The target is a putative thioesterase domain-containing protein from Oceanospirillales.

Target sequence: MLRAMEVDYRLYDGKQLQLTCPLSPNINDKGTFFGGSMSALTTICGWTMTSLKALEAGVNCDAVIAEQNLQFLTPARSELTAICECTTPETFTSCLQAGRRARLDLTVSLHSDGECVANFSGRYVAIPT

Starting nanobody, numbered sequentially along the chain: QVQLQESGGGLVQPGGSLRLSCAASGTFYGLLAMGWYRQAPGKERELVASIILDNYINYAESVEGRFTISRDNVKNTLYLQMNSLKPEDTAMYYCRDRLTNSWGQGTQVTVSS

In silico complex, binder last:
Amino acid sequence: MLRAMEVDYRLYDGKQLQLTCPLSPNINDKGTFFGGSMSALTTICGWTMTSLKALEAGVNCDAVIAEQNLQFLTPARSELTAICECTTPETFTSCLQAGRRARLDLTVSLHSDGECVANFSGRYVAIPT
Amino acid sequence: QVQLQESGGGLVQPGGSLRLSCAASGTFYGLLAMGWYRQAPGKERELVASIILDNYINYAESVEGRFTISRDNVKNTLYLQMNSLKPEDTAMYYCRDRLTNSWGQGTQVTVSS
Repeated sequence: MLRAMEVDYRLYDGKQLQLTCPLSPNINDKGTFFGGSMSALTTICGWTMTSLKALEAGVNCDAVIAEQNLQFLTPARSELTAICECTTPETFTSCLQAGRRARLDLTVSLHSDGECVANFSGRYVAIPT
Repeated sequence: QVQLQESGGGLVQPGGSLRLSCAASGTFYGLLAMGWYRQAPGKERELVASIILDNYINYAESVEGRFTISRDNVKNTLYLQMNSLKPEDTAMYYCRDRLTNSWGQGTQVTVSS
């Protein structure tokens, strides 16, 4: 499913993660972005950030989402960019390095044509494997 | 699930070069966080090189300056260019998707005269 959406990773610099997703394979019958694709992109953006932060802590983890909220603000009619910024909390790293589960609360904004079209928040849990 | 297939290993003389390839399938995010690992007989598997996107790259000290990791997101393929090969580089080389903890089957590199 998500490969059919043509998700691409534009940027990761250790703090900000950006994913992109083109309109064409994700278009609804009104010529706008399918809401399910918008939800998937934000969820995966947060999941990816959590996974990257766990790798940077030196711990192999499974990441799961425990809670999420997505607010659709306006229809999107072009390529989406999902943006997540995270400075890793010290407790996240210390918990993982001690072999414990660690929580990460993230927000992701979706942008289309320079406009924010949705806001996402999610509670993720990294689980050492 | 992500499936990984390594290729490009073989027998090479000291000072020679090889390029390893790792073809990936079943990934929705491409080759975001990848690594090459190696295991010599009787030793533990060790990290050789890791990459996030195209710009967050780390190498083991023993290969720095000789090996180059790269990826082609269009072909969904990870590469390891290995130059100035030494007998101590002899090992089974594995590709790993670090986000899903998925491993390939490995490709043998043997550096011997």

All structures and binding outcomes here are computed predictions, and none has been measured.

The first candidate is I52S. In the starting nanobody, our initial reference, Ile52 sits in the CDR2 loop and rests against the target's Tyr12 and Leu52. Adding I52S should make binding weaker. The model finds no reliable way to place this binder, perhaps because small, polar serine cannot cover those two greasy side chains.

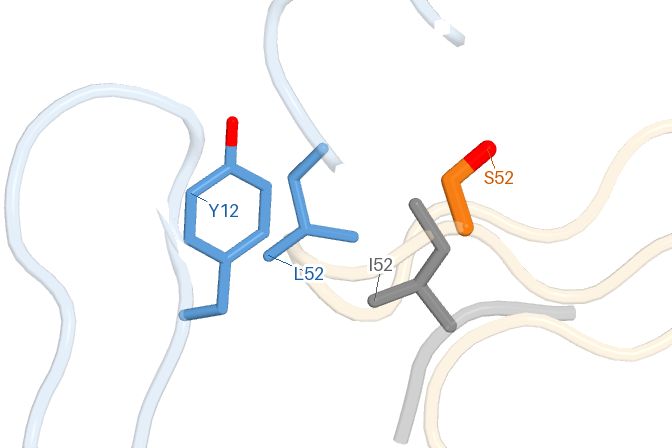
I52S overlaid on the reference pose near target Tyr12 and Leu52, with the old side chain gray, the new one orange and target residues blue. In every panel, a dashed line is a polar contact in that particular model; some don't hold up in repeat predictions, and the text doesn't count them.

I52M replaces the same isoleucine, beside target Tyr12 and Leu52, with a longer, flexible side chain. The predicted effect on binding is unfavorable, again without a trustworthy pose. Methionine is hydrophobic too, so isoleucine's compact, branched shape may matter as much as its greasiness.

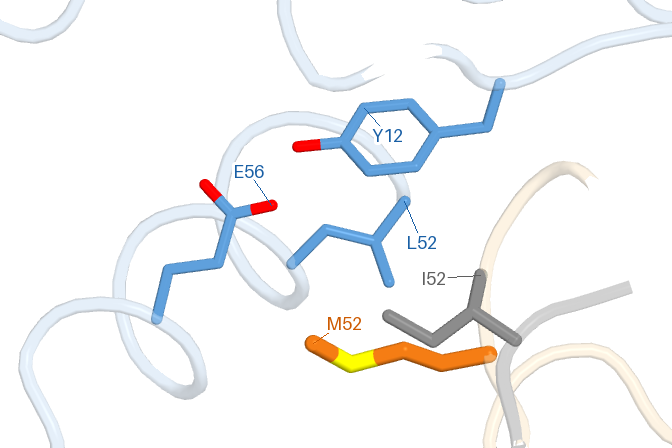
I52M overlaid on the reference pose, with target Tyr12, Leu52 and Glu56.

L32W+A33I enlarges two neighbors in CDR1. Leu32 lies against target Tyr9, while Ala33 only grazes target Leu52 and Leu55. I'd call the pair a predicted loser for binding. No dependable pose emerges. Crowding is plausible, but either swap could be responsible.

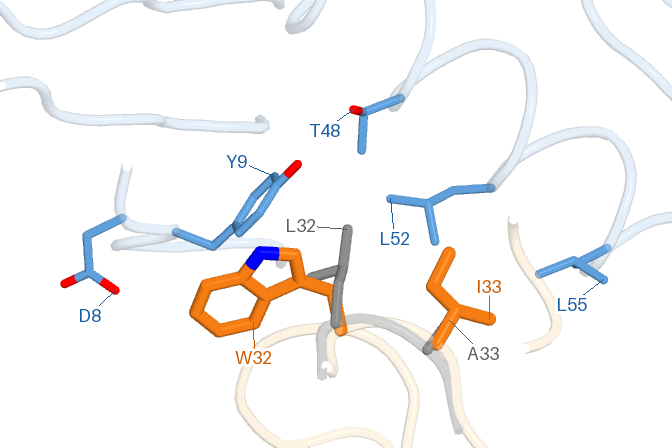
L32W+A33I overlaid on the reference pose, with target Tyr9, Leu52 and Leu55.

Y56I changes a CDR2 tyrosine that just brushes the target's Glu56. The computed verdict is affinity-reducing. The binder's placement becomes uncertain, so contacts can't explain the loss, though isoleucine has little to offer a nearby carboxylate.

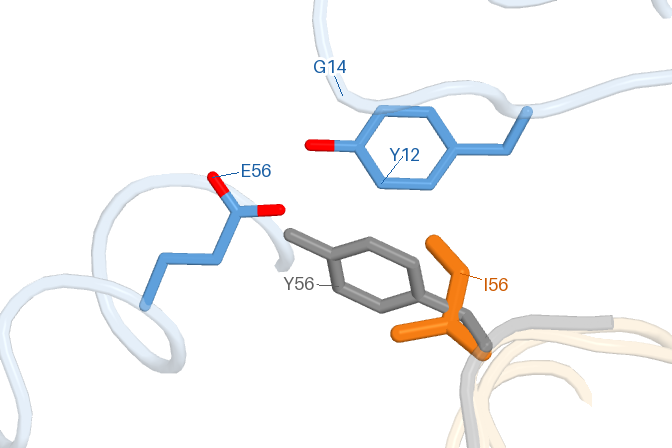
Y56I overlaid on the reference pose, with target Tyr12, Gly14 and Glu56.

Y56R swaps that same tyrosine, at the edge of target Glu56, for arginine. This should make binding tighter, and it becomes the reference. Arg56 forms a salt bridge with Glu56 and lies along target Tyr12. Elsewhere, the binder's Leu32 and Leu99 both reach target Leu52, while its Thr27 gives up a backbone hydrogen bond to target Arg3. Arginine probably suits the spot because it combines a long stem for packing with a positive tip for the acid.

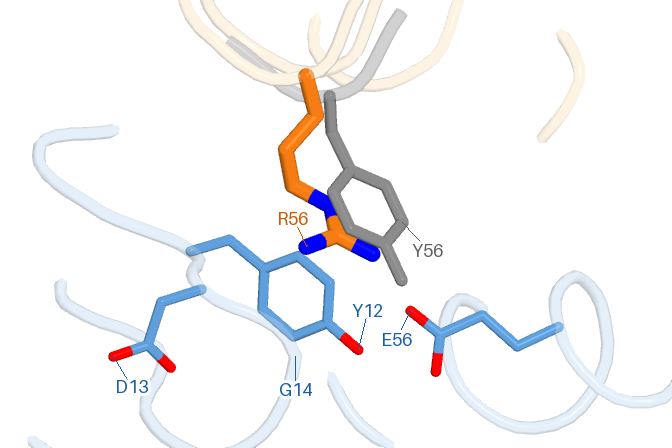
Y56R with target Tyr12, Asp13, Gly14 and Glu56.

N101R is in CDR3, where Asn101 makes only glancing contact with target Asn60, Cys61 and Thr129. The predicted call is neutral, and the reference stays. Arg101 gains a salt bridge to target Asp62 and a hydrogen bond to the Cys61 backbone, and binder Arg56 bonds to the backbone of target Asp13. However, binder Arg96 loses its hydrogen bond to target Asn60. The changes may cancel, or the new salt bridge may simply be worth little here.

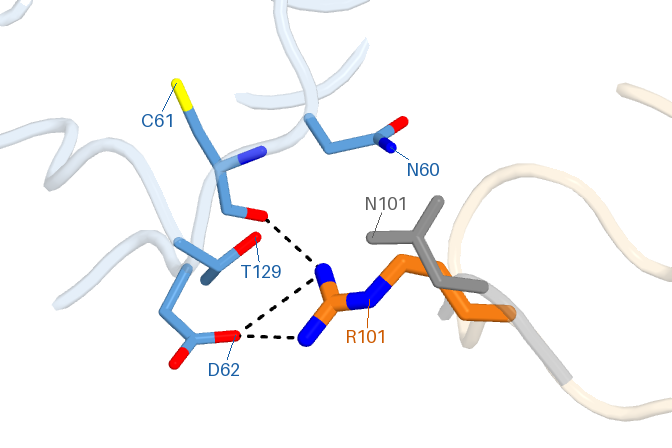
N101R with target Asn60, Cys61, Asp62 and Thr129.

R56F puts an aromatic ring in place of the arginine that contacts target Tyr12 and pairs with Glu56. I'd expect it to be a big loser for binding. The model can no longer settle on a pose. With tyrosine, isoleucine and phenylalanine all trailing arginine, charge looks more useful here than hydrophobic bulk.

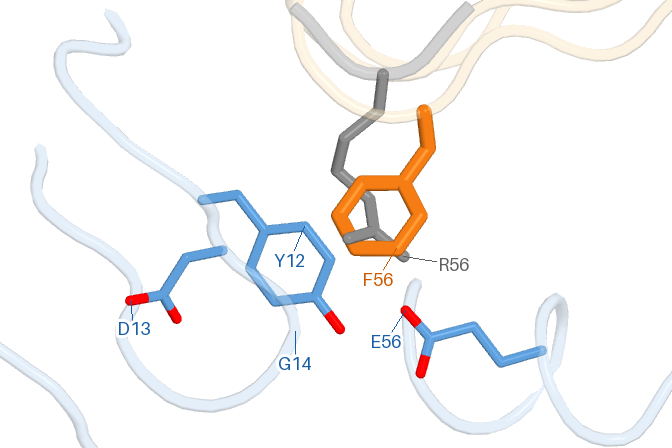
R56F with target Tyr12, Asp13, Gly14 and Glu56.

Y29P+N101G changes two residues with little contact in the reference: CDR1's Tyr29 skims target Leu2 and Tyr9, and Asn101 skims Asn60, Cys61 and Thr129. The pair is predicted to enhance affinity, and both swaps carry forward. Pro29 nestles against Tyr9, Gly101 has no consistent contact, and binder Arg56 gains a hydrogen bond to the target's Asp13 backbone. Proline may steady CDR1, or glycine may relax CDR3, but neither was tried alone.

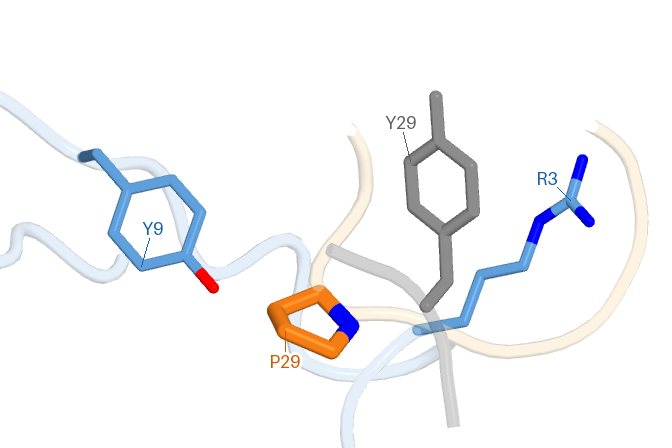
The Y29P swap with target Arg3 and Tyr9.

L53G removes a CDR2 side chain that lies across Tyr9, Leu11 and Tyr12 on a target strand. Binding should become much tighter, making this the new reference. Gly53 itself hardly meets Tyr9 and Tyr12, but binder Pro29 moves off Tyr9 and onto target Asp8, Leu19 and Thr48. Leucine may have been propping the binder away from a better fit, or glycine may allow a more comfortable turn. A residue can make several contacts and still be in the way.

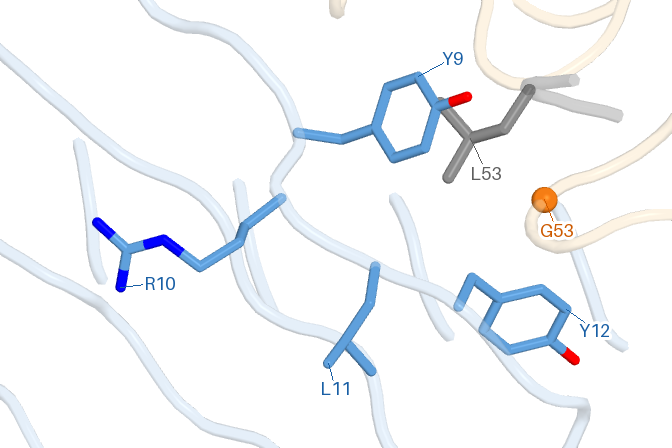
L53G with target Tyr9, Arg10, Leu11 and Tyr12.

L32Y replaces the binder leucine that now spans target Tyr9 and Leu52. The predicted effect is strongly unfavorable. Tyr32 keeps Tyr9 but not Leu52, binder Pro29 loses target Leu19, and binder Asp54 and Arg56 both lose their packing against Tyr12. The larger ring seems to disturb the seating of both loops.

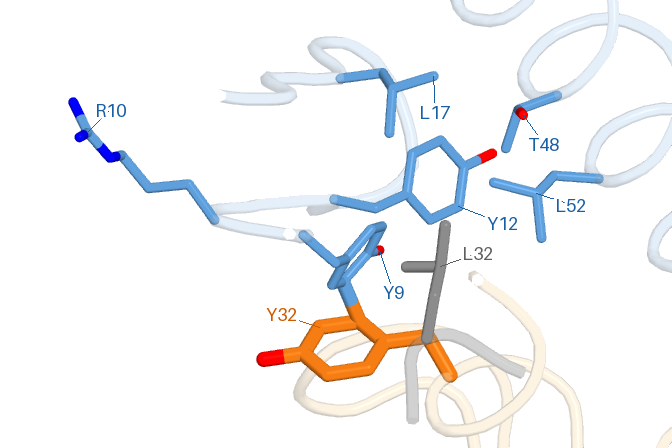
L32Y with target Tyr9, Tyr12, Leu17 and Leu52.

P29F+L32F puts two phenylalanines into CDR1, where Pro29 meets target Asp8, Leu19 and Thr48, and Leu32 meets Tyr9 and Leu52. I'd call it a heavy loser for predicted binding. Both rings keep those partners and add more, with Phe29 reaching Val7 and Tyr9, and Phe32 reaching Tyr12 and Leu17. But binder Asp54 stops packing against target Leu11 and Tyr12, and binder Leu99 leaves Ser51. Together, the rings may win local contact at the expense of the other two loops.

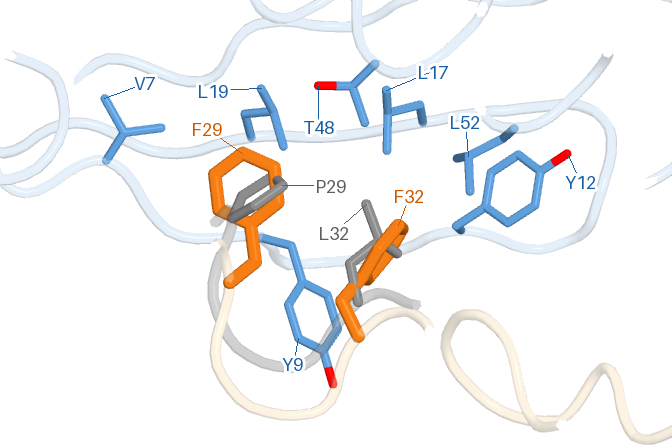
P29F+L32F with target Val7, Tyr9, Tyr12, Leu17, Leu19, Thr48 and Leu52.

F28I trims the CDR1 ring that sits among target Leu2, Val7 and Ile44. The forecast is reduced affinity. Ile28 touches Leu2 and Arg3 but misses Val7 and Ile44, and a renewed contact between binder Pro29 and target Tyr9 doesn't compensate. This hydrophobic patch appears to need phenylalanine's reach.

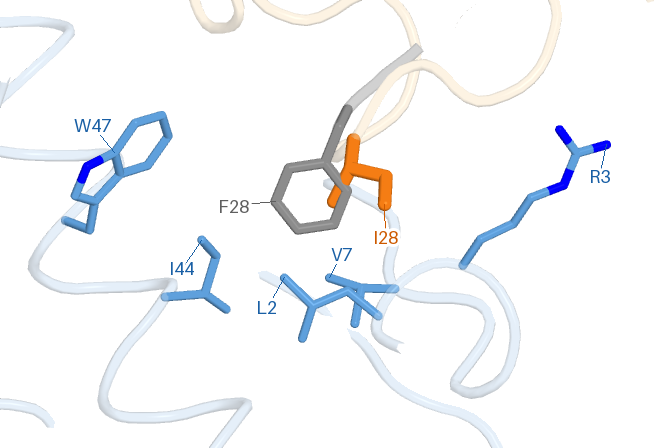
F28I with target Leu2, Arg3, Val7 and Ile44.

L99W enlarges the CDR3 leucine resting on Ser51 and Leu52 of a target helix. It should make binding much weaker. Trp99 keeps both and adds Trp47 and Thr48, but binder Pro29 loses Asp8, Leu19 and Thr48, which binder Phe28 contacts instead. The tryptophan probably intrudes on CDR1's space and pushes that loop out of register.

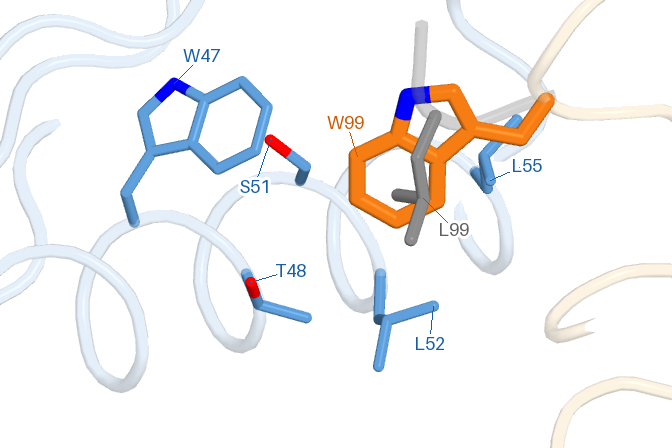
L99W with target Trp47, Thr48, Ser51 and Leu52.

A33I+L99N changes two binder residues facing that helix: Ala33, lightly touching Leu52 and Leu55, and Leu99, lying on Ser51 and Leu52. The computed call is very unfavorable, with no credible pose. Asparagine could be too polar for this surface, or isoleucine too large. Both candidates containing A33I fare poorly, but neither isolates it.

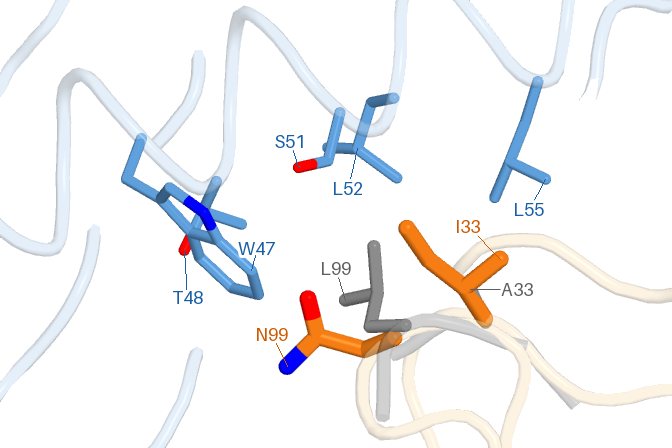
A33I+L99N overlaid on the reference pose, with target Ser51, Leu52 and Leu55.

L32Y+I52F replaces the binder's Leu32, against target Tyr9 and Leu52, and its Ile52, against Tyr12. I'd predict a major loser for binding. The binder shifts, with Tyr32 on Tyr9 and Tyr12, and Phe52 on Leu55 and Glu56. Binder Arg56 makes new contacts with target Glu56, but binder Asp54 also comes near that like charge, and Phe28 leaves its hydrophobic patch. L32Y is already costly alone, so the share due to I52F is unclear.

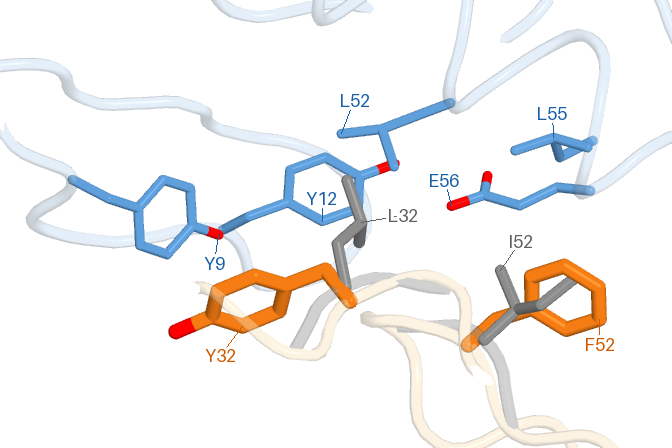
L32Y+I52F with the earlier binder overlaid on the new pose, showing target Tyr9, Tyr12, Leu55 and Glu56.

G30P+I52A alters CDR1's Gly30, which grazes target Val7 and Asp8, along with Ile52, which leans on Tyr12. The prediction is sharply reduced affinity. The pose moves, and neither new residue holds a steady contact. Binder Pro29 loses target Leu19 and Thr48, and Asp54 loses Leu11. A second proline could distort CDR1, and alanine could leave a gap beside Tyr12, but the two effects can't be separated.

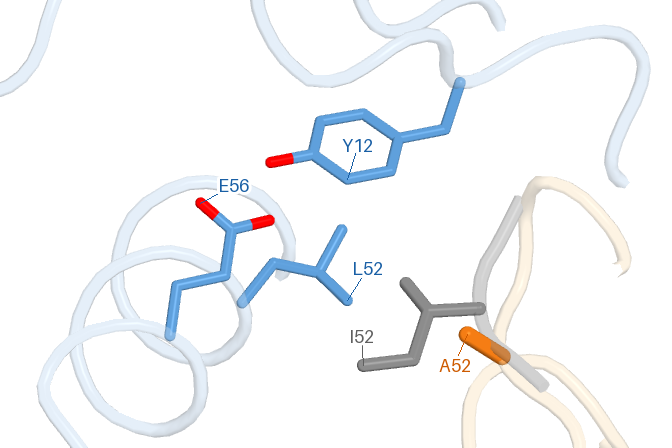
The I52A swap with target Tyr12, Leu52 and Glu56.

I52L moves just one methyl branch on the side chain that meets target Tyr12. It should make binding far weaker. The binder slides, its new leucine contacting target Glu56 instead, and its Asp54 nearing that same acid. Binder Phe28 picks up target Leu19, while Pro29 loses Asp8, Leu19 and Thr48. Since leucine and isoleucine match in size and greasiness, shape is the likely explanation, as it may be for serine and methionine.

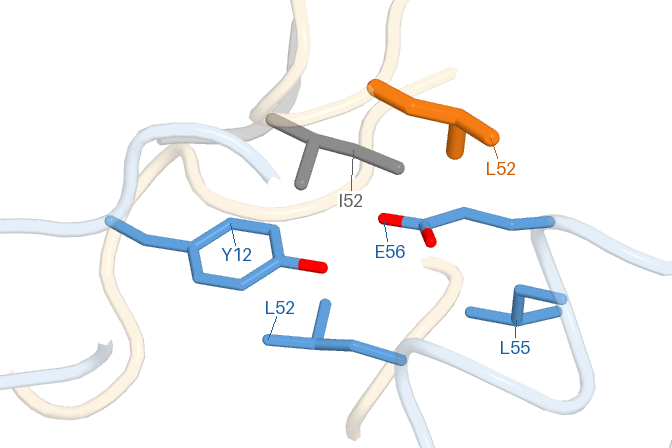
I52L with target Tyr12, Leu52, Leu55 and Glu56.

D54F replaces a CDR2 aspartate that lies against target Leu11 and Tyr12 and shares a backbone-to-backbone hydrogen bond with Tyr12. The predicted effect is strongly unfavorable. Phe54 contacts Tyr9 and Arg10 instead, the hydrogen bond is gone, and binder Pro29 loses its three partners. Phenylalanine has the same backbone atoms, so its bulk probably keeps the loop from lining up with the strand.

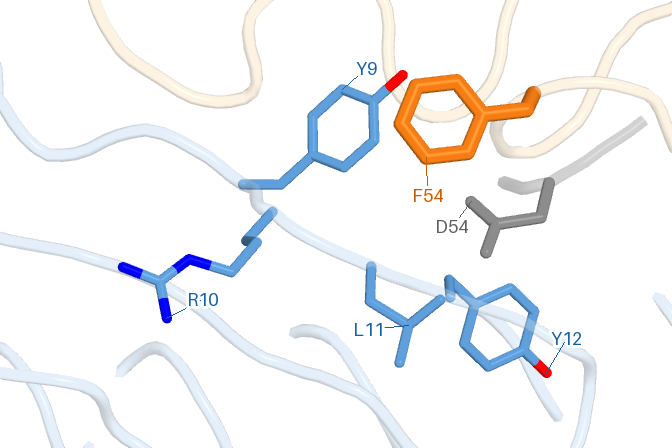
D54F with target Tyr9, Arg10, Leu11 and Tyr12.

The best design is therefore the reference established by L53G. It carries Y29P+L53G+Y56R+N101G and has a confidently modelled interface, with predicted binding far better than at the start.

Final sequence: QVQLQESGGGLVQPGGSLRLSCAASGTFPGLLAMGWYRQAPGKERELVASIIGDNRINYAESVEGRFTISRDNVKNTLYLQMNSLKPEDTAMYYCRDRLTGSWGQGTQVTVSS

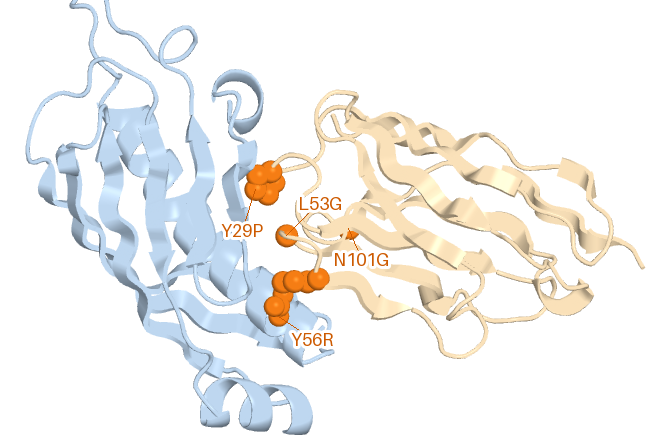
The whole final complex, with the target pale blue, the binder pale orange and side chains that differ from the start as orange spheres.

The predictions favor a binder whose CDR2 fits closely around the target's Tyr12. That means isoleucine at 52, glycine at 53 to leave room, aspartate at 54 with its backbone bonded to Tyr12, and arginine at 56 to pair with target Glu56 and reach the Asp13 backbone.

In CDR1, they favor phenylalanine at 28 for target Leu2, Val7 and Ile44, and leucine at 32 between Tyr9 and Leu52. Proline at 29 sits against Asp8, Leu19 and Thr48, though its benefit was only seen together with glycine at 101. In CDR3, leucine at 99 suits target Ser51 and Leu52. Binder Arg98 on target Leu55, the Gly26 backbone bond to Arg3, and hydrogen bonds from framework Arg71 and Asn73 to Tyr9 complete the modelled interface, but those positions were never varied.

The predictions argue against aromatic rings at binder positions 32, 54 and 99, uncharged replacements at 56, and even conservative changes at 52. They also flag poses that bring binder Asp54 near target Glu56. On this target, extra contacts at one residue tend not to pay when they unseat a neighboring loop.